Nanobody substitutions at an interface with aspartate racemase

The target is aspartate racemase from a Thermotogota bacterium.

Target sequence: MKILGVIGGMGPLATCEFYRRLIEKTPAQRDQDHIHVIIDSYPQIPDRTAHLLGKGEDPLPYLIESARRLRDAGAEVLCMPCNTAHAFFEDLAPSVDIPILNMIELTMEHVAQFSRSAVILATDGTIASGVYQKAAKKQGLLLHELHPKLQKKLMEVIYTIKSGELTRGKDEIRNIIELHKDETLIAACTEISIVTQGMKGIVDAMDILVEHVISTCLS

Starting nanobody, numbered sequentially along the chain: QVQLQESGGGLVQAGGSLRLSCAASGRIDSNYAMGWFRQAPGKEREFVAAVLVSSGSTYNADSVKGRFTISRDNAKNTVSLQMNSLKPEDTAVYYCAARNLAHYRSGDDNYWGQGTQVTVSS

In silico complex, binder last:
């Protein structure tokens, strides 16, 4: 069993949801069957999209600090339940001598096993960062984005969910999902993941990360 | 390769307005943000406004929020900055940028215009 470190706090709710799903999916009959997890909930890490746009402080030093704090505390494998943070993955991963799981590459590897194409449901910042497009290209997967009008609508849905209007957000996301019912959809945003949990035809990046953490840490 | 051609700078009195325009040649895909940065003498270049190509979402620096409006014409591959209620502290060289956010650290596929002077007299 390996000790998991979570570079978290991006946002704190996403980190909480990741840990809740990790507990739920771990085959355990007693507390000692669960993975030893160290969570660094570090919401002071600067906004990833803002920095990419040229506004705001560089999040990379904070990500490195968190990774090293977790390693020094005894973590043997790290993960980041934040899509946009993976824009910094190539600079972050070599900063520590333990592996960091790449949620995005793992998600695209999974989709590529059963589909040749998918539609991504993600924030503008995640799309613009290219993290999913790069990973899809490595897999030979055709990754489609929503039509611009629908992508704008999706951003409104995400803000609705962030504001706490989960029922309205869930209703609005259903319209987008219905328009793509014959396609494989990737839920690549925490807010979308929360309201789409259990829906058929959706591959959830957070769930893929949880499954790979279990496989890695309990092997 | 992307080339950027700016227009619309000039001299204006405080409280006035200017509209900057920037035409892009070449392919701009969904990984790009198009927008404006500015540099006053003796200061570092700072972010002003951007639009994400993927959805058209816009972002403004706090110092210009409510006064500047960025827009993009997808068909003409043009980005514009409407600057209202101009202040002397808005005086700077304004640079159009088309930046590939997937290459944020390397600077590859980041393109800049030549700059256009905006001077706001008191």
């Amino acid at each position: 069993m390996k000790i998991l470190g979570v570079i978290g706090g991006m946002g704190p709710l996403a980190t909480c949801e990741f840990y809740r799903r990790l507990i739920e999916k771990t085959p355990a009959q007693r507390d000692q069957d669960h993975i030893h997890v160290i969570i660094d909930s570090y919401p002071q890490i600067p906004d990833r999209t803002a920095h990419l746009l040229g506004k705001g402080e560089d999040p990379l030093p904070y990500l490195i600090e968190s990774a090293r704090r977790l390693r020094d505390a005894g973590a043997e494998v790290l993960c980041m339940p934040c899509n946009t943070a993976h824009a910094f993955f190539e600079d972050l991963a070599p900063s520590v001598d333990i592996p960091i799981l790449n949620m995005i590459e793992l998600t695209m590897e999974h989709v590529a096993q059963f589909s040749r194409s998918a539609v991504i449901l993600a924030t503008d910042g995640t799309i613009a960062s290219g993290v999913y497009q790069k990973a899809a290209k490595k897999q030979g997967l055709l990754l489609h984005e929503l039509h611009p009008k629908l992508q704008k609508k999706l951003m409104e849905v995400i803000y609705t969910i962030k504001s706490g209007e989960l029922t309205r957000g869930k209703d609005e996301i259903r319209n987008i999902i219905e328009l793509h019912k014959d396609e494989t959809l990737i839920a690549a945003c925490t807010e979308i993941s929360i309201v789409t949990q259990g829906m058929k035809g959706i591959v959830d990046a957070m769930d893929i990360l949880v499954e790979h953490v279990i496989s890695t840490c309990l092997s | 390769q992307v080339q950027l051609q700016e227009s619309g700078g000039g001299l204006v009195q405080a409280g006035g307005s200017l509209r900057l325009s920037c035409a892009a040649s070449g392919r701009i895909d969904s990984n790009y943000a198009m927008g404006w940065f500015r540099q006053a003498p003796g200061k570092e270049r700072e972010f002003v406004a951007a639009v994400l190509v993927s959805s058209g979402s816009t972002y403004n620096a706090d110092s210009v929020k409510g006064r500047f409006t960025i827009s993009r014409d997808n068909a003409k591959n043009t980005v514009s900055l409407q600057m209202n209620s101009l202040k002397p502290e808005d005086t700077a060289v304004y640079y159009c940028a088309a930046r590939n956010l997937a290459h944020y650290r390397s600077g590859d596929d980041n393109y800049w215009g030549q700059g256009t002077q905006v001077t706001v007299s008191s």

Every structure and outcome here comes from computation, and none from measurement.

The first mutant is Tyr104Met, in the binder's CDR3, and the modelled interface deteriorates sharply. In the starting design the tyrosine lies against target Leu52 and Phe88, whereas with methionine the nanobody cannot be placed reliably. A flexible chain may be a poor replacement for a rigid ring on this hydrophobic patch.

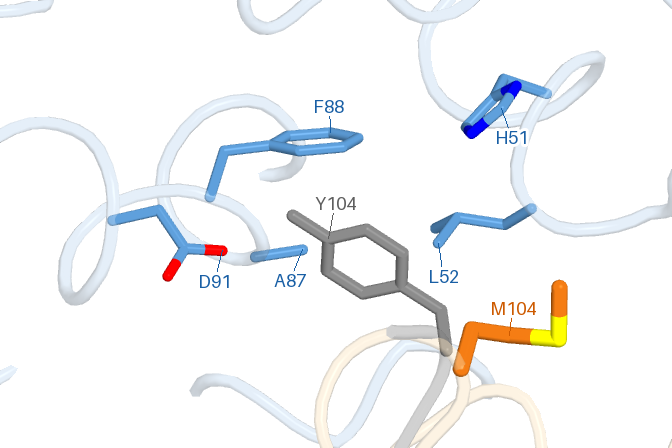
Tyr104Met, with the old side chain gray, the new one orange, and target residues including Leu52 and Phe88 blue. These views use one predicted model apiece and draw its polar contacts as dashes; only those that persist from model to model count as bonds in the text.

With Asn31Met, in CDR1, the nanobody is far less likely to bind, by the model. The asparagine hydrogen bonds to the backbone of target Ile127 and Ala128, and the mutant has no convincing binding mode. Methionine is longer and cannot donate a hydrogen bond, so it probably fits badly this close to the target's main chain.

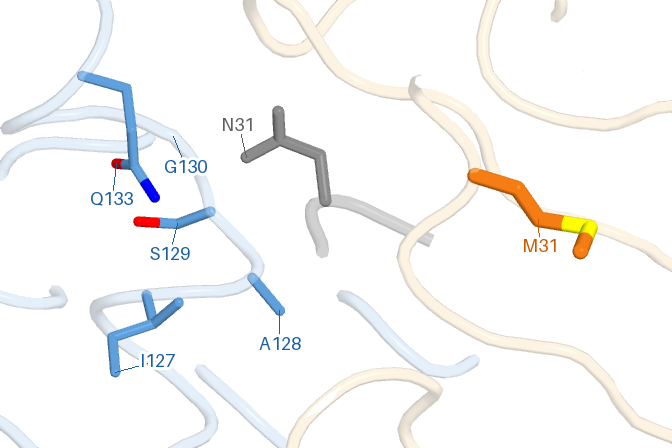
Asn31Met, laid onto the earlier design's pose, near target Ile127 and Ala128.

Ser55Asn, in CDR2, causes a large deterioration in the modelled interface. The serine hydrogen bonds to target Asp124 and rests against Gln151, but with asparagine no dependable pose emerges. Since an amide can also donate a hydrogen bond, the trouble is more plausibly size or geometry than polarity.

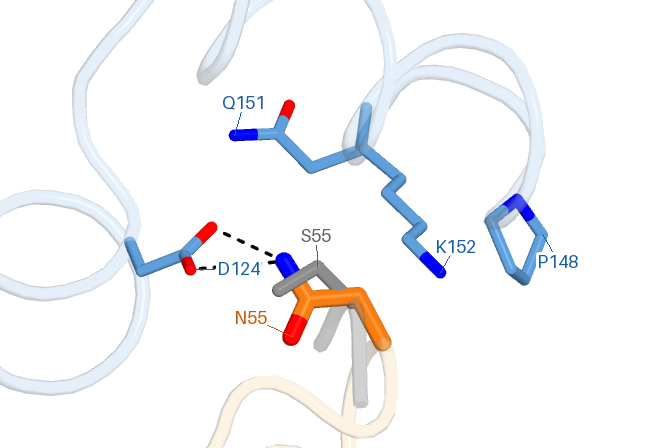
Ser55Asn beside target Asp124, Gln151 and Lys152.

The model makes Arg99Trp, in CDR3, much less likely to bind. Arginine hydrogen bonds to the backbone of target Leu52 and Leu53 at the end of a helix, where exposed carbonyls typically welcome a positively charged donor. Tryptophan leaves the docking uncertain, presumably because its bulky ring and single donor cannot reproduce that arrangement.

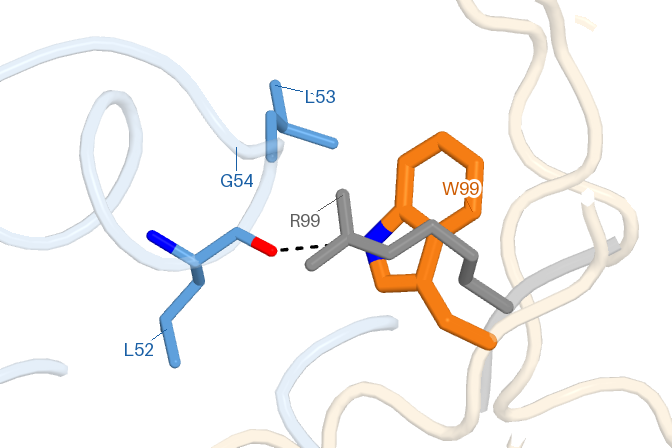
Arg99Trp with target Leu52, Leu53 and Gly54.

Next comes Leu101Thr, also in CDR3, and the modelled interface deteriorates badly. The leucine sits among target Leu52, Leu53 and Ala128, while the threonine mutant finds no settled position. A shorter, partly polar side chain probably covers this nonpolar surface poorly. The starting design is still the running best.

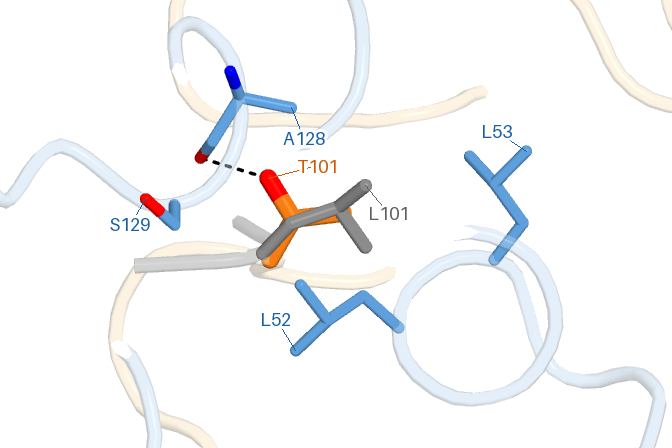
Leu101Thr near target Leu52, Leu53 and Ala128.

Leu52Phe, in the binder's CDR2, improves the modelled interface and becomes the running best. Where leucine touches only target Asp124, phenylalanine also reaches Thr49, Leu53, Gly125 and Ala128. The ring seems to fill a space between two helical segments of the target. Nearby, binder Ser54 gains a hydrogen bond to target Asp124, a residue that binder Ser55 and Ser57 already engage in the starting design.

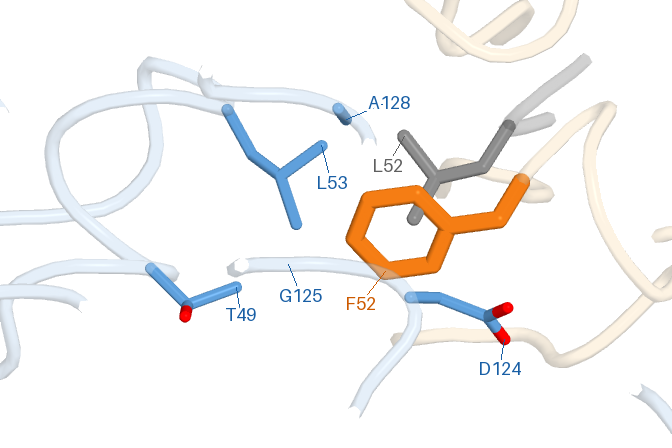
Binder Leu52Phe among target Thr49, Leu53, Asp124, Gly125 and Ala128.

Adding Tyr59Asn, in CDR2, makes the design far more likely to bind, by the model. Asparagine keeps the contact that tyrosine makes with target Leu53 and adds a hydrogen bond to Lys55 in the adjoining loop. The smaller amide apparently puts a polar group where that loop can use it. The running best now carries Phe52 and Asn59.

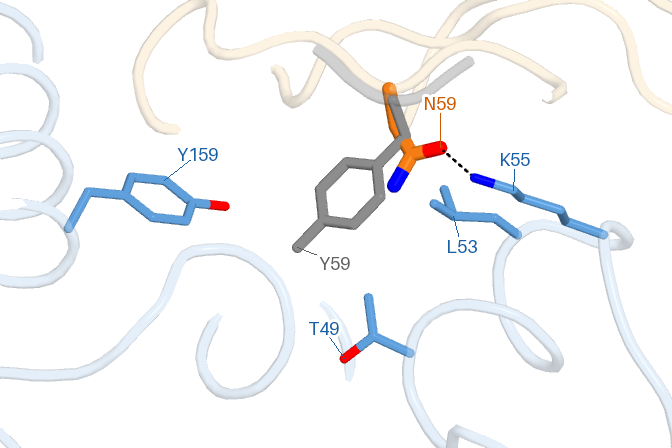
Tyr59Asn alongside target Thr49, Leu53 and Lys55.

The modelled interface deteriorates greatly with Asn31Asp, in CDR1. The hydrogen bonds to the target backbone disappear, and aspartate only grazes target Ile127, Ala128 and Gln133. Although shaped like asparagine, it trades a donor for a negative charge, which backbone carbonyls would be expected to repel. Binder Leu101 picks up a contact with target Leu53, but that does not compensate.

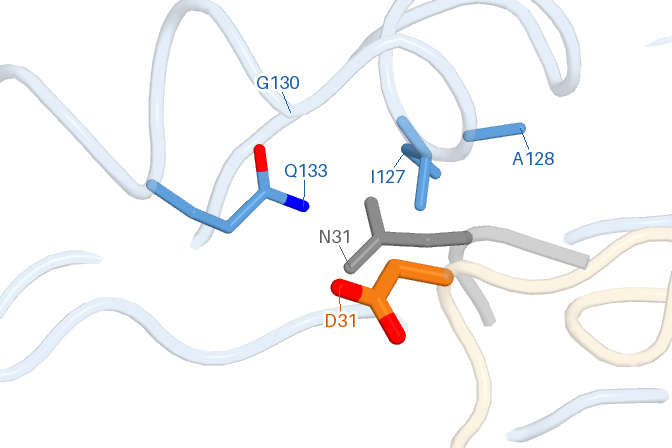
Asn31Asp near target Ile127, Ala128 and Gln133.

Phe52Leu restores the binder's original CDR2 residue and, by the model, leaves it much less likely to bind. The ring that spans target Thr49, Leu53, Asp124, Gly125 and Ala128 is gone, and so is any trustworthy pose. This mutant differs from the start only by Asn59, which suggests that the benefit of Asn59 depends on having Phe52.

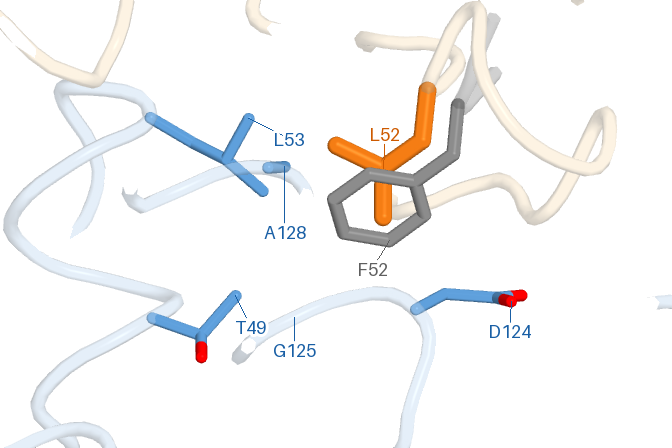
Binder Phe52Leu with target Thr49, Leu53, Asp124 and Ala128.

With Leu101Val, in CDR3, the modelled interface deteriorates steeply. Valine touches target Leu52 and Ala128, as leucine does in the running best, and binder Ala50 gains a contact with target Leu53. The losses lie elsewhere: binder Asn31 and Ser54 give up hydrogen bonds to target Ile127 and Asp124 respectively, and binder Ser55 leaves target Gln151. The shorter side chain may keep its own contacts only by shifting how the nanobody sits.

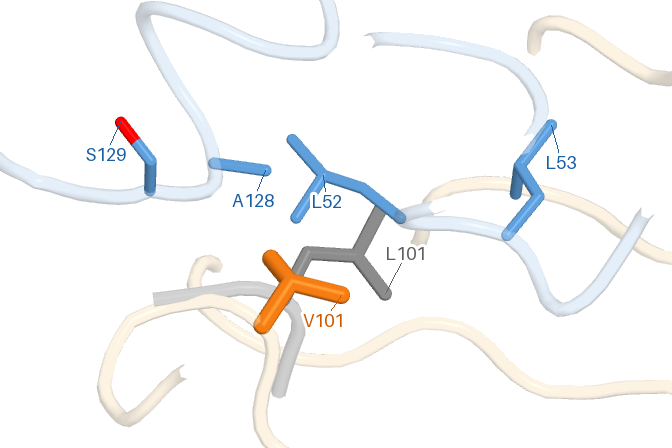
Leu101Val beside target Leu52, Leu53 and Ala128.

The double mutant Ser30Asn and Tyr104Glu, in CDR1 and CDR3, is less likely to bind, by the model. Asparagine preserves serine's hydrogen bond to target Glu145. Glutamate, however, hardly reaches target Leu52 and lacks tyrosine's contact with Phe88. A charge beside that hydrophobic patch is a plausible cost, though the two substitutions are not separated here.

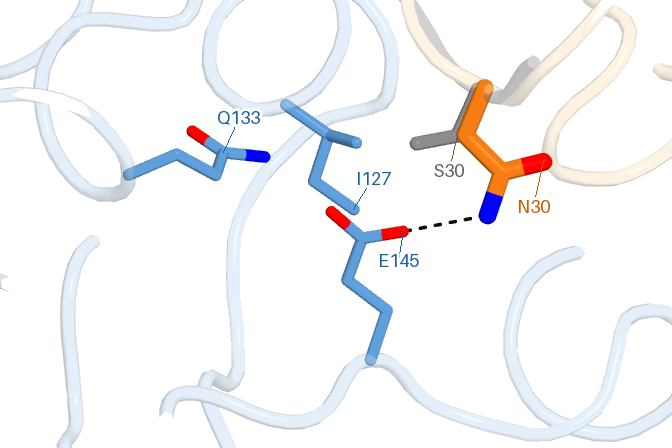
Ser30Asn with target Ile127, Gln133 and Glu145.

Ser30Ala and Asn31Thr, together in CDR1, leave the modelled interface essentially unchanged and are not kept. Alanine rests against target Glu145 and threonine against target Ala128, replacing the hydrogen bonds at both positions with simple packing. Those bonds therefore appear dispensable, at least in this pairing. A compact, uncharged residue at binder position 31 that stays in contact with the target may be enough.

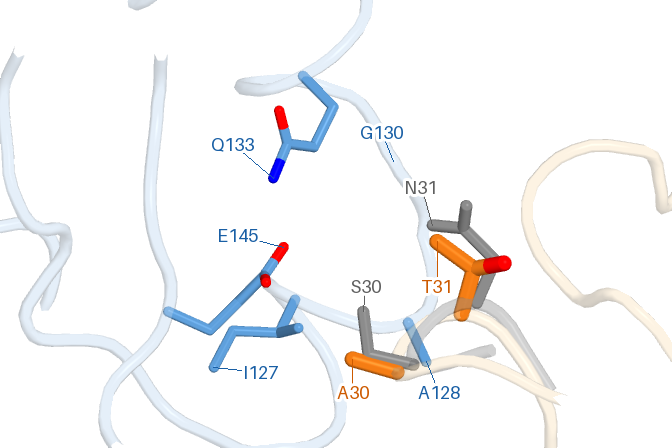
Ser30Ala and Asn31Thr near target Ile127, Ala128 and Glu145.

For Asn31Gly alone, the modelled interface deteriorates severely. Glycine loses the hydrogen bonds to the backbone of target Ile127 and Ala128 and merely brushes the latter. Unlike threonine, it offers no side chain to pack in exchange, and it may also loosen CDR1.

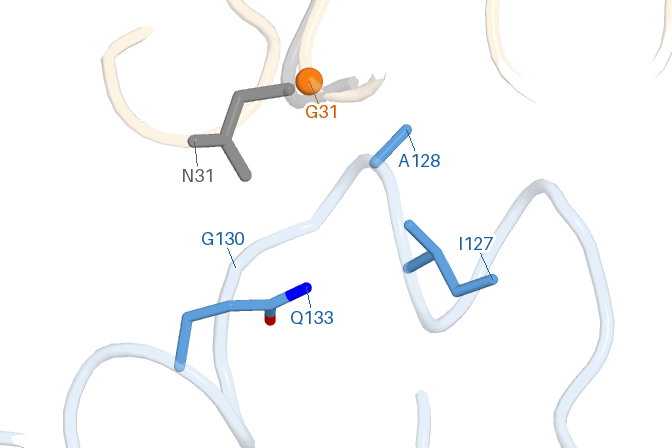
Asn31Gly beside target Ile127, Ala128 and Gly130.

Combining Asn31Gly with Ala33Phe, also in CDR1, gives a mutant far less likely to bind than the running best, by the model. Phenylalanine lies against target Leu53, which alanine scarcely reaches, and binder Asn59 gains packing with target Lys55. But glycine again makes almost no contact with target Ala128, and binder Arg99 loses its hydrogen bond to the backbone of target Leu53. The added packing does not rescue the glycine mutant.

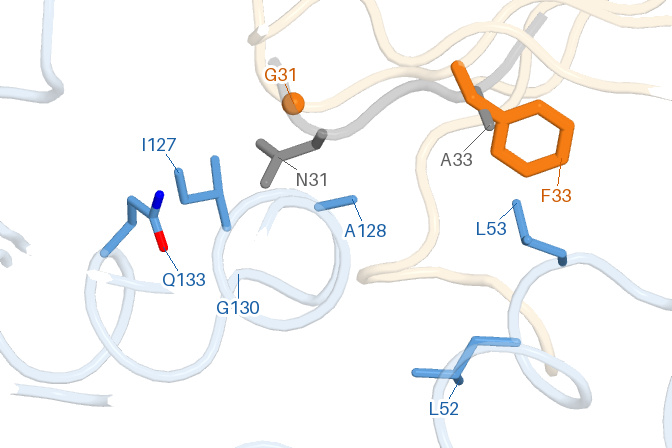
Asn31Gly and Ala33Phe with target Leu53, Ile127 and Ala128.

Leu101Ile, in CDR3, brings a large deterioration of the modelled interface. Isoleucine retains leucine's contacts with target Leu52 and Ala128 and adds Ser129, while binder Ala50 meets target Leu53. Yet hydrogen bonds are lost from binder Asn31 to target Ile127, from binder Ser54 to target Asp124, and from binder Arg99 to target Leu53. Threonine, valine and isoleucine all branch at the beta carbon, so leucine's shape probably matters here beyond its size or hydrophobicity.

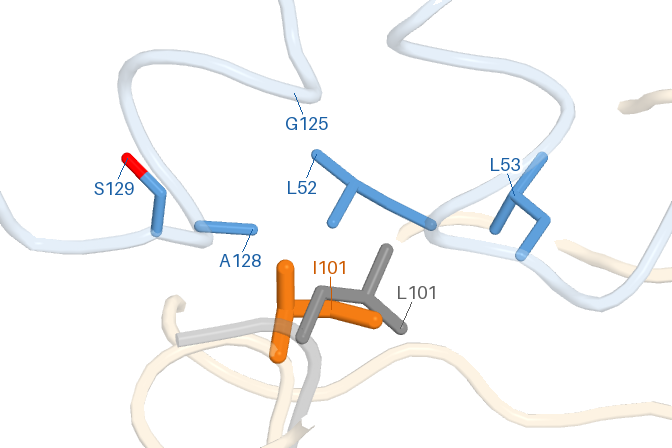
Leu101Ile among target Leu52, Leu53, Ala128 and Ser129.

When Gly56Asp in CDR2 is paired with Tyr104Val in CDR3, the modelled interface improves, and both enter the running best. Neither glycine nor aspartate makes a steady contact with the target. Valine stays on target Leu52 and gives up Phe88, which binder Arg105 now covers, while binder Leu101 regains target Leu53. A compact valine may let CDR3 settle more closely, but an indirect effect of the aspartate is also possible, so the credit belongs to the pair.

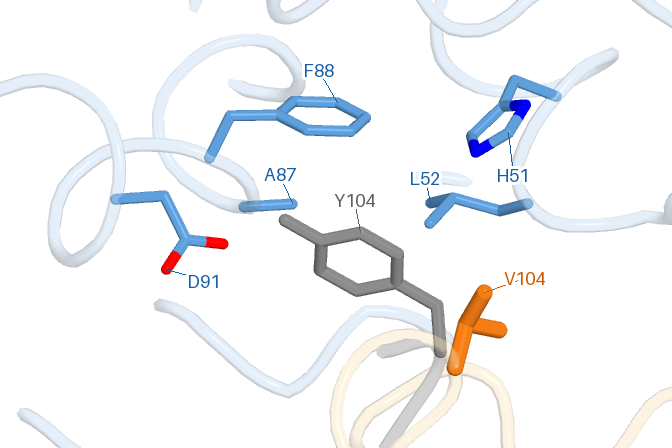
Tyr104Val near target Leu52, Phe88 and Asp91.

Asn59Ile in CDR2 with Arg105Leu in CDR3 makes the nanobody far less likely to bind, by the model, and neither is kept. In the running best, the asparagine touches target Leu53 and hydrogen bonds to Lys55, while the arginine forms salt bridges with target Asp58 and Asp91 and leans on Phe88. The mutant cannot be docked with confidence. Its nonpolar side chains can supply neither the hydrogen bond nor the salt bridges, and either loss, or both, could be responsible.

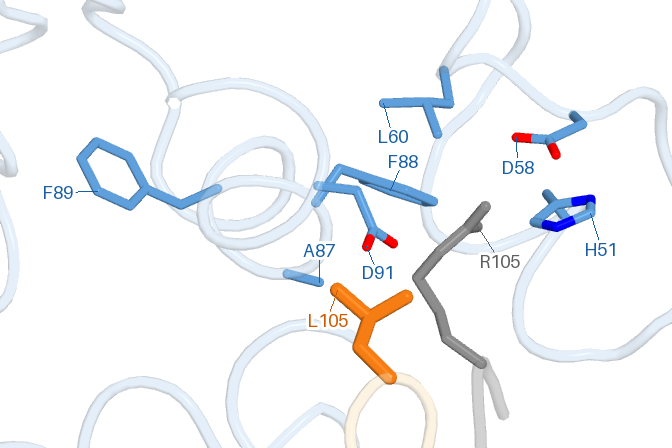
Arg105Leu, laid onto the earlier design's pose, near target Asp58, Phe88 and Asp91.

The best design overall carries Leu52Phe, Gly56Asp, Tyr59Asn and Tyr104Val. Its interface is confidently predicted, and by the model it is far more likely to bind than the start.

Final sequence: QVQLQESGGGLVQAGGSLRLSCAASGRIDSNYAMGWFRQAPGKEREFVAAVFVSSDSTNNADSVKGRFTISRDNAKNTVSLQMNSLKPEDTAVYYCAARNLAHVRSGDDNYWGQGTQVTVSS

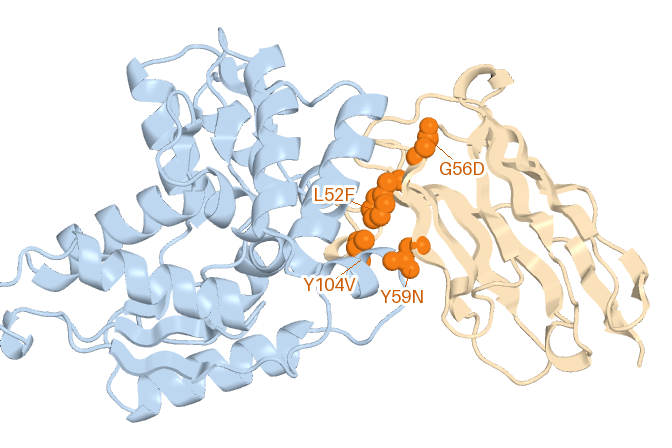
The final complex, with the target pale blue, the binder pale orange and the side chains that differ from the start as orange spheres.

The predictions favor a binder that covers the nonpolar surface around target Leu52, Leu53 and Ala128 and surrounds it with well-placed polar groups. At the center, that means phenylalanine at binder position 52 and leucine at 101, with framework Phe37 and Phe47 lying against the target loop around Gly54. Around these, binder serines 54, 55 and 57 hydrogen bond to target Asp124, and binder Asn59 and the backbone of Asn60 to target Lys55. Binder Arg99 holds the target backbone at Leu52 and Leu53, binder Ala102 pairs its main chain with that of target Ala128, and binder Arg105 bridges target Asp58 and Asp91.

Binder position 31 does best with something compact and uncharged, either asparagine or, alongside Ala30, threonine. Position 104 needs no ring, since valine serves in company with Asp56, although methionine fares badly in the starting design and glutamate poorly when paired with Asn30. The predictions also argue against beta-branched residues at binder position 101, glycine, aspartate or methionine at 31, asparagine at 55, tryptophan at 99, and making 59 and 105 nonpolar together. An added contact seems worth little here if it costs the surrounding hydrogen bonds.